# Fitting a Minibinder to a Glutathione S-Transferase Family Protein

How does a small protein grip a surface that is already comfortable in water? This site, on a glutathione S-transferase family protein from Catenovulum sediminis, mixes acidic and other polar side chains with a few aromatic and aliphatic ones. Burying a polar group costs it water partners, which a binder has to replace.

The target sequence: MYKLYYQPGWSSMAPHFLLAEMGVEFQLKLVDVEAKEHKSPDFLKLNPTGRIPVLTDDSLALFESAAICLYVCDKEPKTHMMPEVGTVERAKCYQWLAYLNSTVQTEMDMLFYPNNHTTDATSAPAIAERQEQRLMAMFEILDNELAQQNYLQQNYLVGDKMTVCDCFLLMLVMWGHEEFKVSPLTMPNLSRFFKNIIQKQSVQAVCEVEQLDLNDYVV

The starting minibinder, 64 residues long: MISETVYSKDAGRTVTFTHGDPTFPVIDADGNEGRILISEFSESEKAAFKEFRKAVKARLRAAA

Here is the predicted structure of the unmutated complex.
């Protein structure tokens, strides 16, 4: 039985979208961040970094949203949320997943928490401004990839079917819309991707639980 | 637990927003109790909830 330790609007959104789209049985555990539950001795036994998300599956406790997603994809291969091992499409999923999680999301952390990246608080606004410029260039790379997919009449980041990469892309686009002065949804192929993927019942159900109004994601 | 109660003038009811709760208690003008979803918000409730979410985001960032 999967149990996802989550916080609405945080990086647990990606595995939450994945689990819901797969249609597998899972439980949610809301982590009380204000009470520092994520820093408690019991939580640190599950995740020594004290961060969200965590997935438990019987005796397994797993952290890192990308690792959680890969574990679930490999355990539930009949859902086809990841291409078969050894294929070109699988390799492209690894490439884009690593880009989304290790490059883009990491740079977004610097935008969200600029004070964590300087010993001089007066530098935080300049850090946030530079990070948004870098992030917009990163979203342009993603928009261009979606343009190439659209030329092939494909609606997703890799191949002709939704993958785990689209769960991460959706989360990051929503964060960018909320946090950037210029929304990634001004980019035509990201906008088309977003408008298409929010029609999925799984996405709508997750957003209801996560208290996200999809009507707020307009430019 | 982060929570806020507002009066919805256009729907004629109170609504309580609670972070992490997907349903929202309402009390209408006659005192009848119910629970609604985000999809059932009036226009003023949508606007108030958007402000509530901004406040929650700022608060959780300060706590992170």
């Amino acid at each position: 039985m999967y149990k996802l330790y989550y916080q609405p609007g945080w990086s647990s959104m990606a595995p939450h979208f994945l689990l819901a789209e797969m249609g597998v049985e899972f439980q949610l555990k809301l982590v009380d961040v204000e009470a520092k539950e994520h820093k408690s001795p019991d939580f640190l036994k599950l995740n020594p970094t004290g961060r969200i998300p965590v997935l438990t599956d019987d005796s397994l406790a797993l952290f890192e949203s990308a690792a959680i997603c890969l574990y679930v994809c490999d355990k539930e291969p009949k859902t086809h949320m990841m291409p078969e091992v050894g294929t070109v499409e699988r390799a492209k999923c690894y490439q884009w997943l690593a880009y989304l999680n290790s490059t883009v999301q990491t740079e977004m952390d610097m935008l969200f928490y600029p004070n964590n990246h300087t010993t001089d608080a007066t530098s935080a606004p300049a850090i946030a401004e530079r990070q948004e410029q870098r992030l917009m260039a990163m979203f342009e790379i993603l928009d261009n990839e979606l343009a190439q997919q659209n030329y092939l009449q494909q609606n997703y980041l890799v191949g002709d079917k939704m993958t785990v990469c689209d769960c991460f892309l959706l989360m990051l686009v929503m964060w960018g819309h909320e946090e950037f002065k210029v929304s990634p949804l001004t980019m035509p192929n990201l906008s088309r991707f977003f408008k298409n993927i929010i029609q999925k019942q799984s996405v709508q159900a997750v957003c209801e639980v996560e208290q996200l109004d999809l009507n707020d994601y307009v430019v | 637990m982060i929570s806020e109660t507002v009066y919805s003038k256009d729907a004629g009811r109170t609504v309580t927003f609670t972070h992490g709760d997907p349903t929202f208690p309402v009390i209408d003008a006659d005192g009848n109790e119910g629970r609604i979803l985000i999809s059932e918000f009036s226009e003023s409730e949508k606007a108030a909830f958007k402000e509530f979410r901004k406040a929650v985001k700022a608060r959780l960032r300060a706590a992170a």

All structures and outcomes here are computed rather than measured, with each change judged by how a structure prediction model scores the interface. Every mutant is made from the best design so far, called the reference, and compared with it. Residues belong to the binder unless marked as the target's.

## 1. H19S and E33V

Problem: What happens with H19S in a loop and E33V in the fourth strand?

Solution: Predicted binding is reduced. His19 hydrogen-bonds to target Gln7 and rests against target Pro8, whereas the shorter serine only grazes target Gln211. Binder position 33 has no stable contact in either form, so His19 is the likelier loss, though this pair cannot establish that.

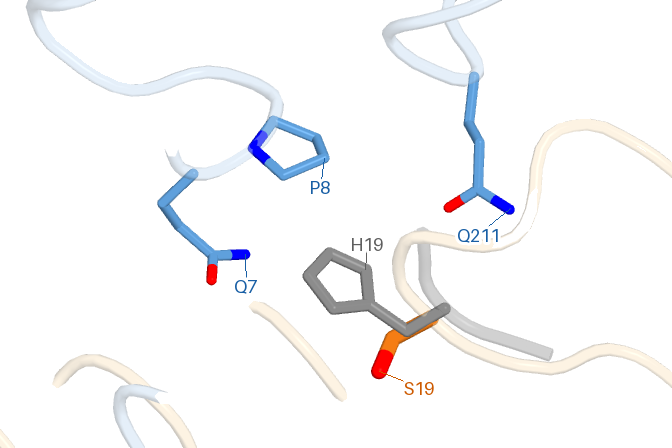
H19S with target Gln7, Pro8 and Gln211, showing the old side chain in gray, the new one in orange and target residues in blue. The close-ups each come from a single predicted structure, whose polar contacts are dashed; the description keeps to bonds found in a majority of the models.

## 2. P22S

Problem: How does P22S, which swaps a rigid loop residue for a flexible one, fare?

Solution: It comes out behind in the prediction. Pro22 lies against target Glu208, while serine meets target Val209 instead. Arg53 also loses its salt bridges to target Glu178 and Asp216. Proline restricts the backbone, so it may help shape this loop.

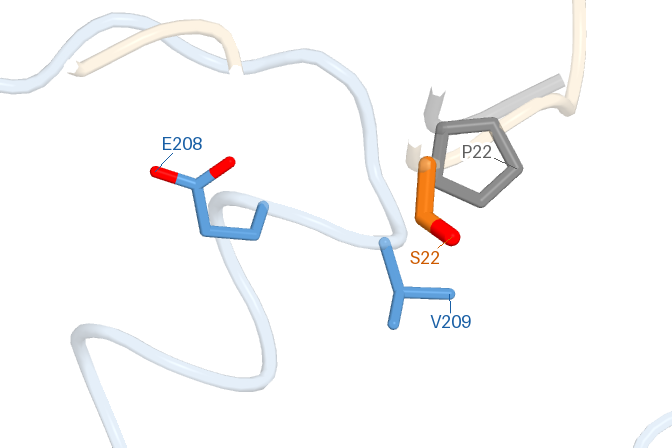
P22S beside target Glu208 and Val209.

## 3. K9E and L37K

Problem: What do two loop changes, K9E and L37K, do together?

Solution: The modelled interface improves, and both changes enter the reference. The contacts do not readily explain why. Position 9 makes no lasting contact, and Lys37 only brushes target Glu208, where leucine packed. Arg53 trades its salt bridges to target Glu178 and Asp216 for packing and a hydrogen bond with target Gln211. Neither change can be credited alone.

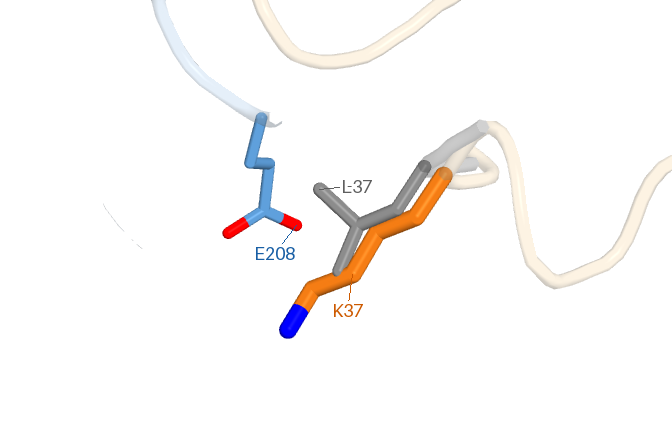
L37K near target Glu208.

## 4. D21M and A63L

Problem: What comes of adding hydrophobic bulk through D21M in a loop and A63L at the helix's end?

Solution: Predicted affinity is lower. Met21 keeps the backbone hydrogen bond to target Gln211. Leu63 still touches target Glu34 but loses alanine's backbone hydrogen bond to target Lys36. Nearby, Arg59, Leu60 and Ala64 all lose packing, suggesting a disturbed helix end, although either change could be responsible.

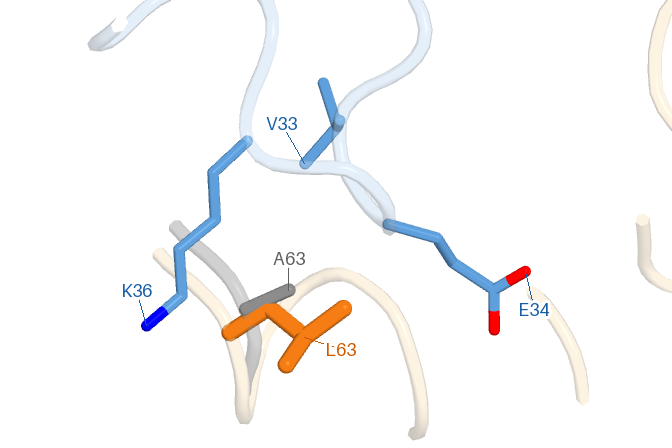
A63L with target Val33, Glu34 and Lys36.

## 5. F49K and R59M

Problem: What if the helix gains one charge through F49K and loses another through R59M?

Solution: The modelled interface deteriorates. Phe49's packing against target Gln211 gives way to a lysine hydrogen bond with that residue's backbone. Met59 hardly reaches target Glu34, with which arginine both packed and formed a salt bridge. Either loss could outweigh the new bond.

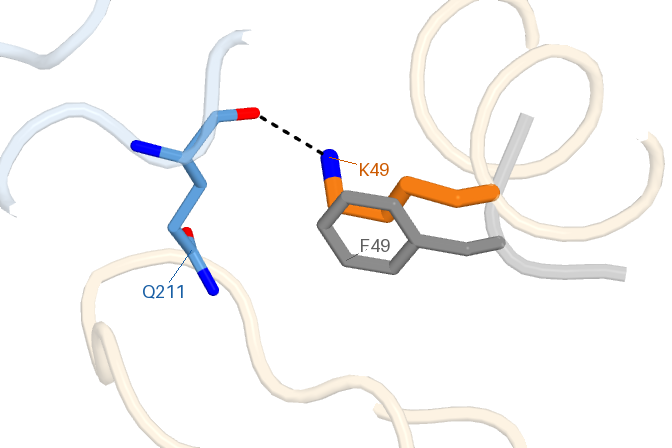
F49K next to target Gln211.

## 6. P22S and F24S

Problem: How does P22S behave alongside F24S in the third strand?

Solution: Predicted binding is essentially unchanged, and the reference stays. This time Ser22 keeps proline's contact with target Glu208, while Ser24 gives up only a glancing touch on target Gln211. Both the reference and the accompanying change differ from mutant 2, so it is unclear why serine is tolerated here.

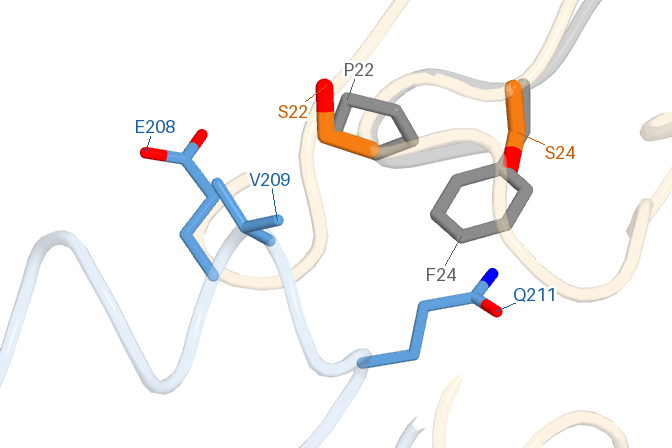
P22S and F24S with target Glu208, Val209 and Gln211.

## 7. P22L

Problem: What does a larger hydrophobic residue, P22L, do in this loop?

Solution: The mutant is inferior by the score. Position 22 shifts from target Glu208 to Val209, while Ile38 and Ala63 stop packing against target Asp213 and Glu34, respectively. Hydrophobicity alone apparently does not substitute for proline's shape.

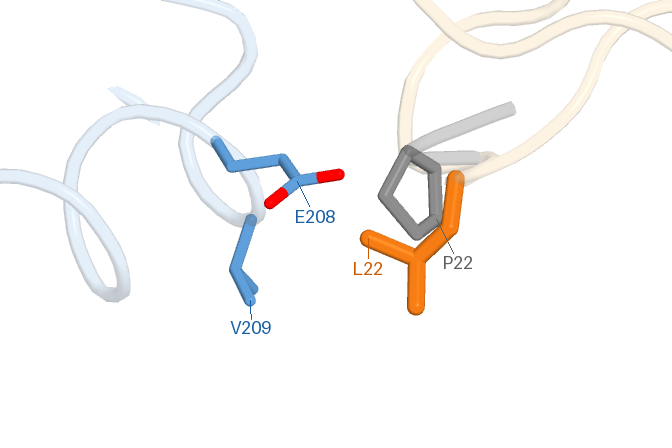
P22L beside target Glu208 and Val209.

## 8. K46R

Problem: Does exchanging one positive residue for another, K46R in the helix, matter?

Solution: Predicted affinity is higher, and K46R is carried forward. Lys46 has no consistent partner, but arginine packs against target Asp213 and forms a salt bridge with it. Lys50 also gains contact with target Asp216. Since the charge is the same, the gain probably reflects arginine's reach and its flat guanidinium group, which pairs well with a carboxylate.

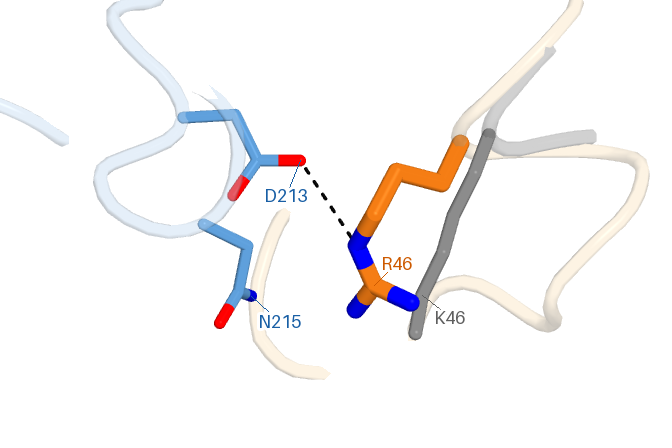
K46R with target Asp213 and Asn215.

## 9. F24K

Problem: What follows when F24K replaces an aromatic ring with a flexible, charged chain?

Solution: The prediction is about level, so Phe24 stays. Lysine hydrogen-bonds to target Gln211, which phenylalanine only skims, and Ile38 picks up contacts with target Glu208. However, Arg53 loses its hydrogen bond to target Gln211 and Ala64 leaves target Trp10. The gains and losses may cancel.

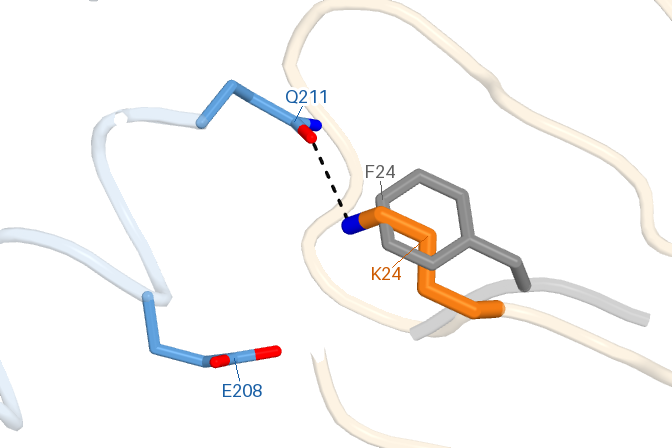
F24K with target Glu208 and Gln211.

## 10. R61L

Problem: How does the design respond to R61L, late in the helix?

Solution: Predicted binding is reduced. Arg61 lies against target Phe112 and Tyr113 while forming a salt bridge with target Glu179. Leucine keeps only the tyrosine contact, and a new salt bridge from Lys37 to target Glu208 does not appear to compensate. This spot seems to suit a side chain that combines packing surface with positive charge.

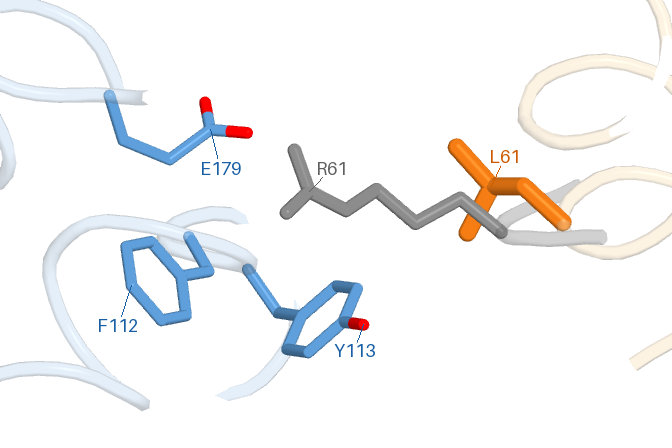
R61L among target Phe112, Tyr113 and Glu179.

## 11. I2M

Problem: What is the effect of I2M in the N-terminal loop?

Solution: Predicted affinity holds about steady, and the change is not kept. Methionine packs against target Glu34 just as isoleucine does, with no other contacts altered. Either hydrophobic shape seems adequate.

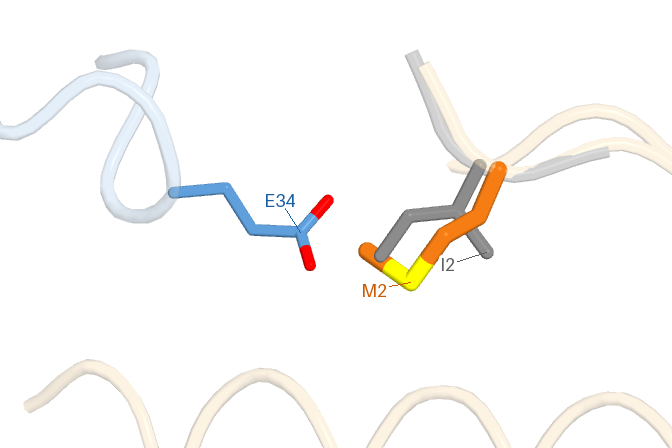
I2M next to target Glu34.

## 12. H19Y

Problem: What happens when H19Y puts a larger ring in the loop?

Solution: The mutant comes out behind in the prediction. Tyrosine retains histidine's contacts and adds packing against target Gln7 and a hydrogen bond to the backbone of target Pro8. Elsewhere, Leu60 loses target Gln7 and Arg53 rearranges its contacts. The larger ring may unsettle its surroundings, and extra contacts at one residue need not improve the whole interface.

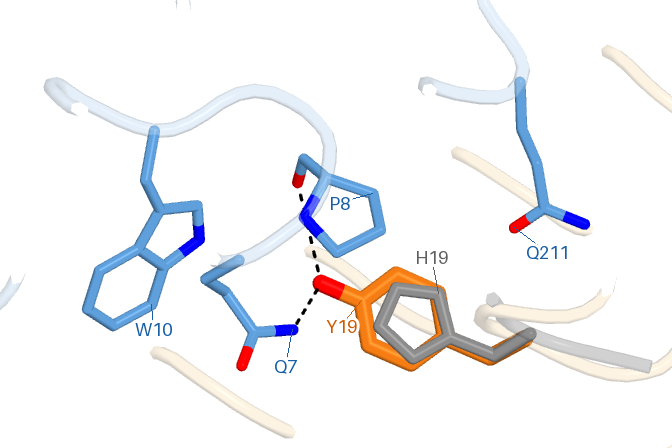
H19Y with target Gln7, Pro8, Trp10 and Gln211.

## 13. A63M

Problem: How does the helix's end take a longer side chain, A63M?

Solution: The modelled interface rates about the same, leaving Ala63 in place. Methionine keeps the contact with target Glu34 and adds target Val33, while the backbone hydrogen bond moves from target Lys36 to His38. There appears to be room for a flexible side chain, but no clear reward.

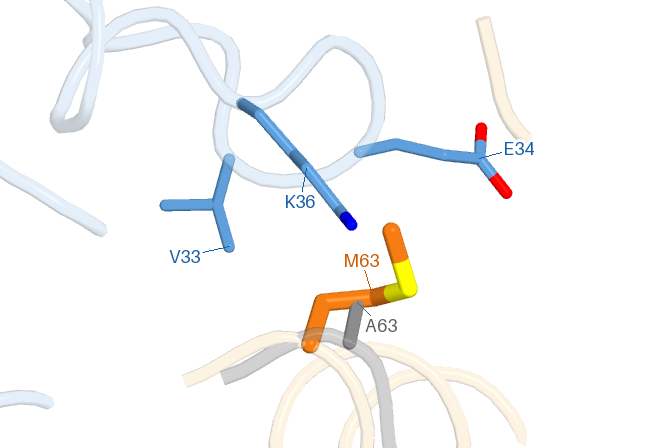
A63M with target Val33, Glu34 and Lys36.

## 14. H19S

Problem: What does H19S do on its own?

Solution: The modelled interface deteriorates. Serine again loses the hydrogen bond to target Gln7 and the packing against target Pro8, supporting the suspicion from mutant 1. With both a smaller and a larger residue falling behind, histidine seems to offer a suitable size.

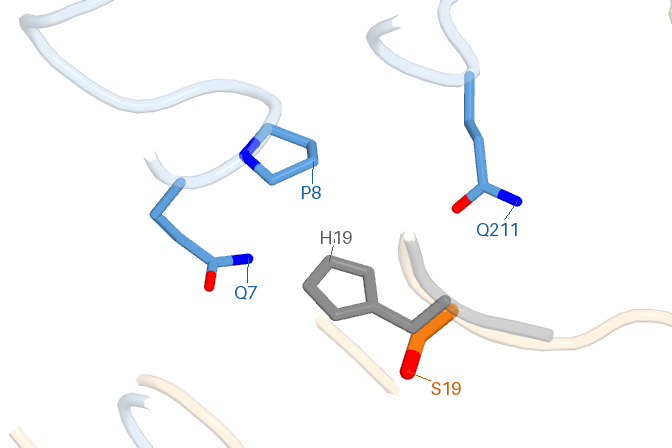
H19S with target Gln7, Pro8 and Gln211.

## 15. R46T

Problem: What results from R46T, which places a short, neutral residue in the helix?

Solution: Predicted affinity is lower. Threonine scarcely reaches target Asp213, so arginine's packing and salt bridge both disappear, with no other contacts changing. Together with mutant 8, this suggests that a well-placed guanidinium group is what counts here.

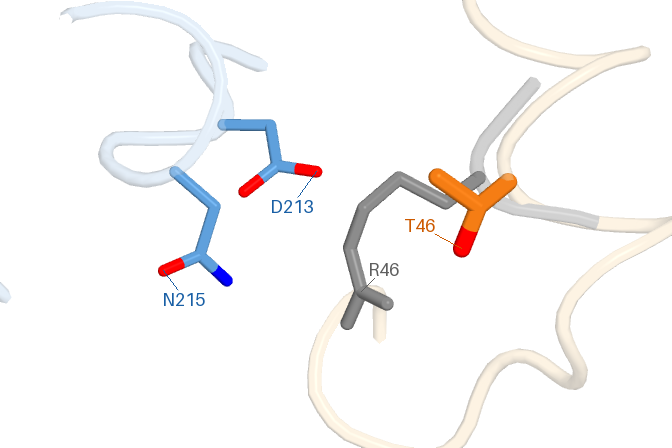
R46T with target Asp213 and Asn215.

## 16. F24Y

Problem: What does adding a hydroxyl through F24Y do in the third strand?

Solution: Predicted binding is improved, and F24Y joins the reference. Tyrosine turns a marginal contact with target Gln211 into a hydrogen bond, while Arg53 lets go of that residue. Pro22 gains packing against target Val209, so that contact alone is unlikely to explain mutants 2 and 7. Lys24 also bonded to target Gln211 without a net gain, suggesting that the rigid ring helps position the bond.

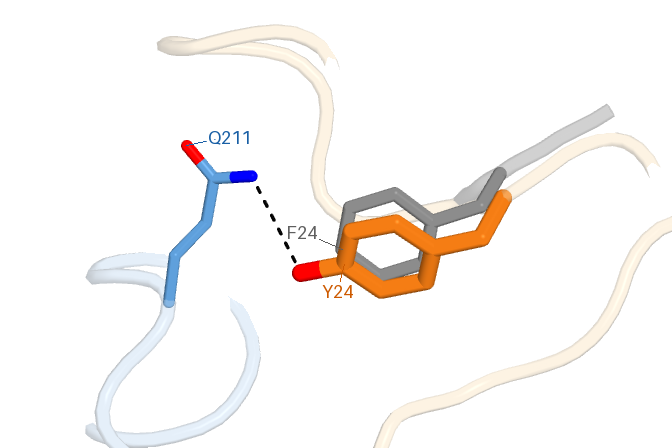
F24Y next to target Gln211.

## The final design

Mutant 16 is the best design overall. It carries K9E, F24Y, L37K and K46R, comes out far ahead of the start in the prediction, and has a confidently modelled interface.

Its sequence: MISETVYSEDAGRTVTFTHGDPTYPVIDADGNEGRIKISEFSESERAAFKEFRKAVKARLRAAA

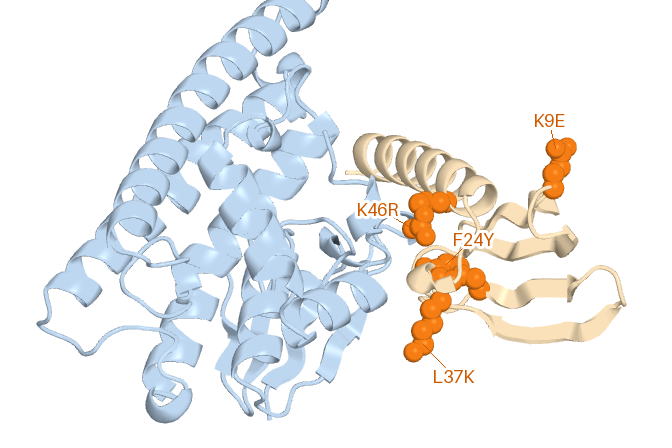
The final complex, with the target in pale blue, the binder in pale orange and side chains that differ from the start as orange spheres.

## What this target wants

The predictions favor a binder that surrounds target Gln211, with backbone hydrogen bonds from Thr18, Gly20 and Asp21, packing from Ile38 and Phe49, and a hydrogen-bonding aromatic residue at position 24.

Along the helix, they favor long, positive side chains facing the target's acids: Arg46 at Asp213, Lys57 at Glu178 and Glu179, Arg59 at Glu34, and Arg61 at Glu179 and the neighboring aromatic rings. Single changes support arginine at 46 and 61, while the case for 57 and 59 rests mainly on modelled contacts. In the loops, histidine is preferred at 19, against target Gln7 and Pro8, and proline is the safest choice at 22. Positions 2 and 63 accept methionine without a clear gain.

The predictions argue against shrinking or enlarging His19, putting leucine at 22, and replacing Arg46 or Arg61 with shorter, neutral residues.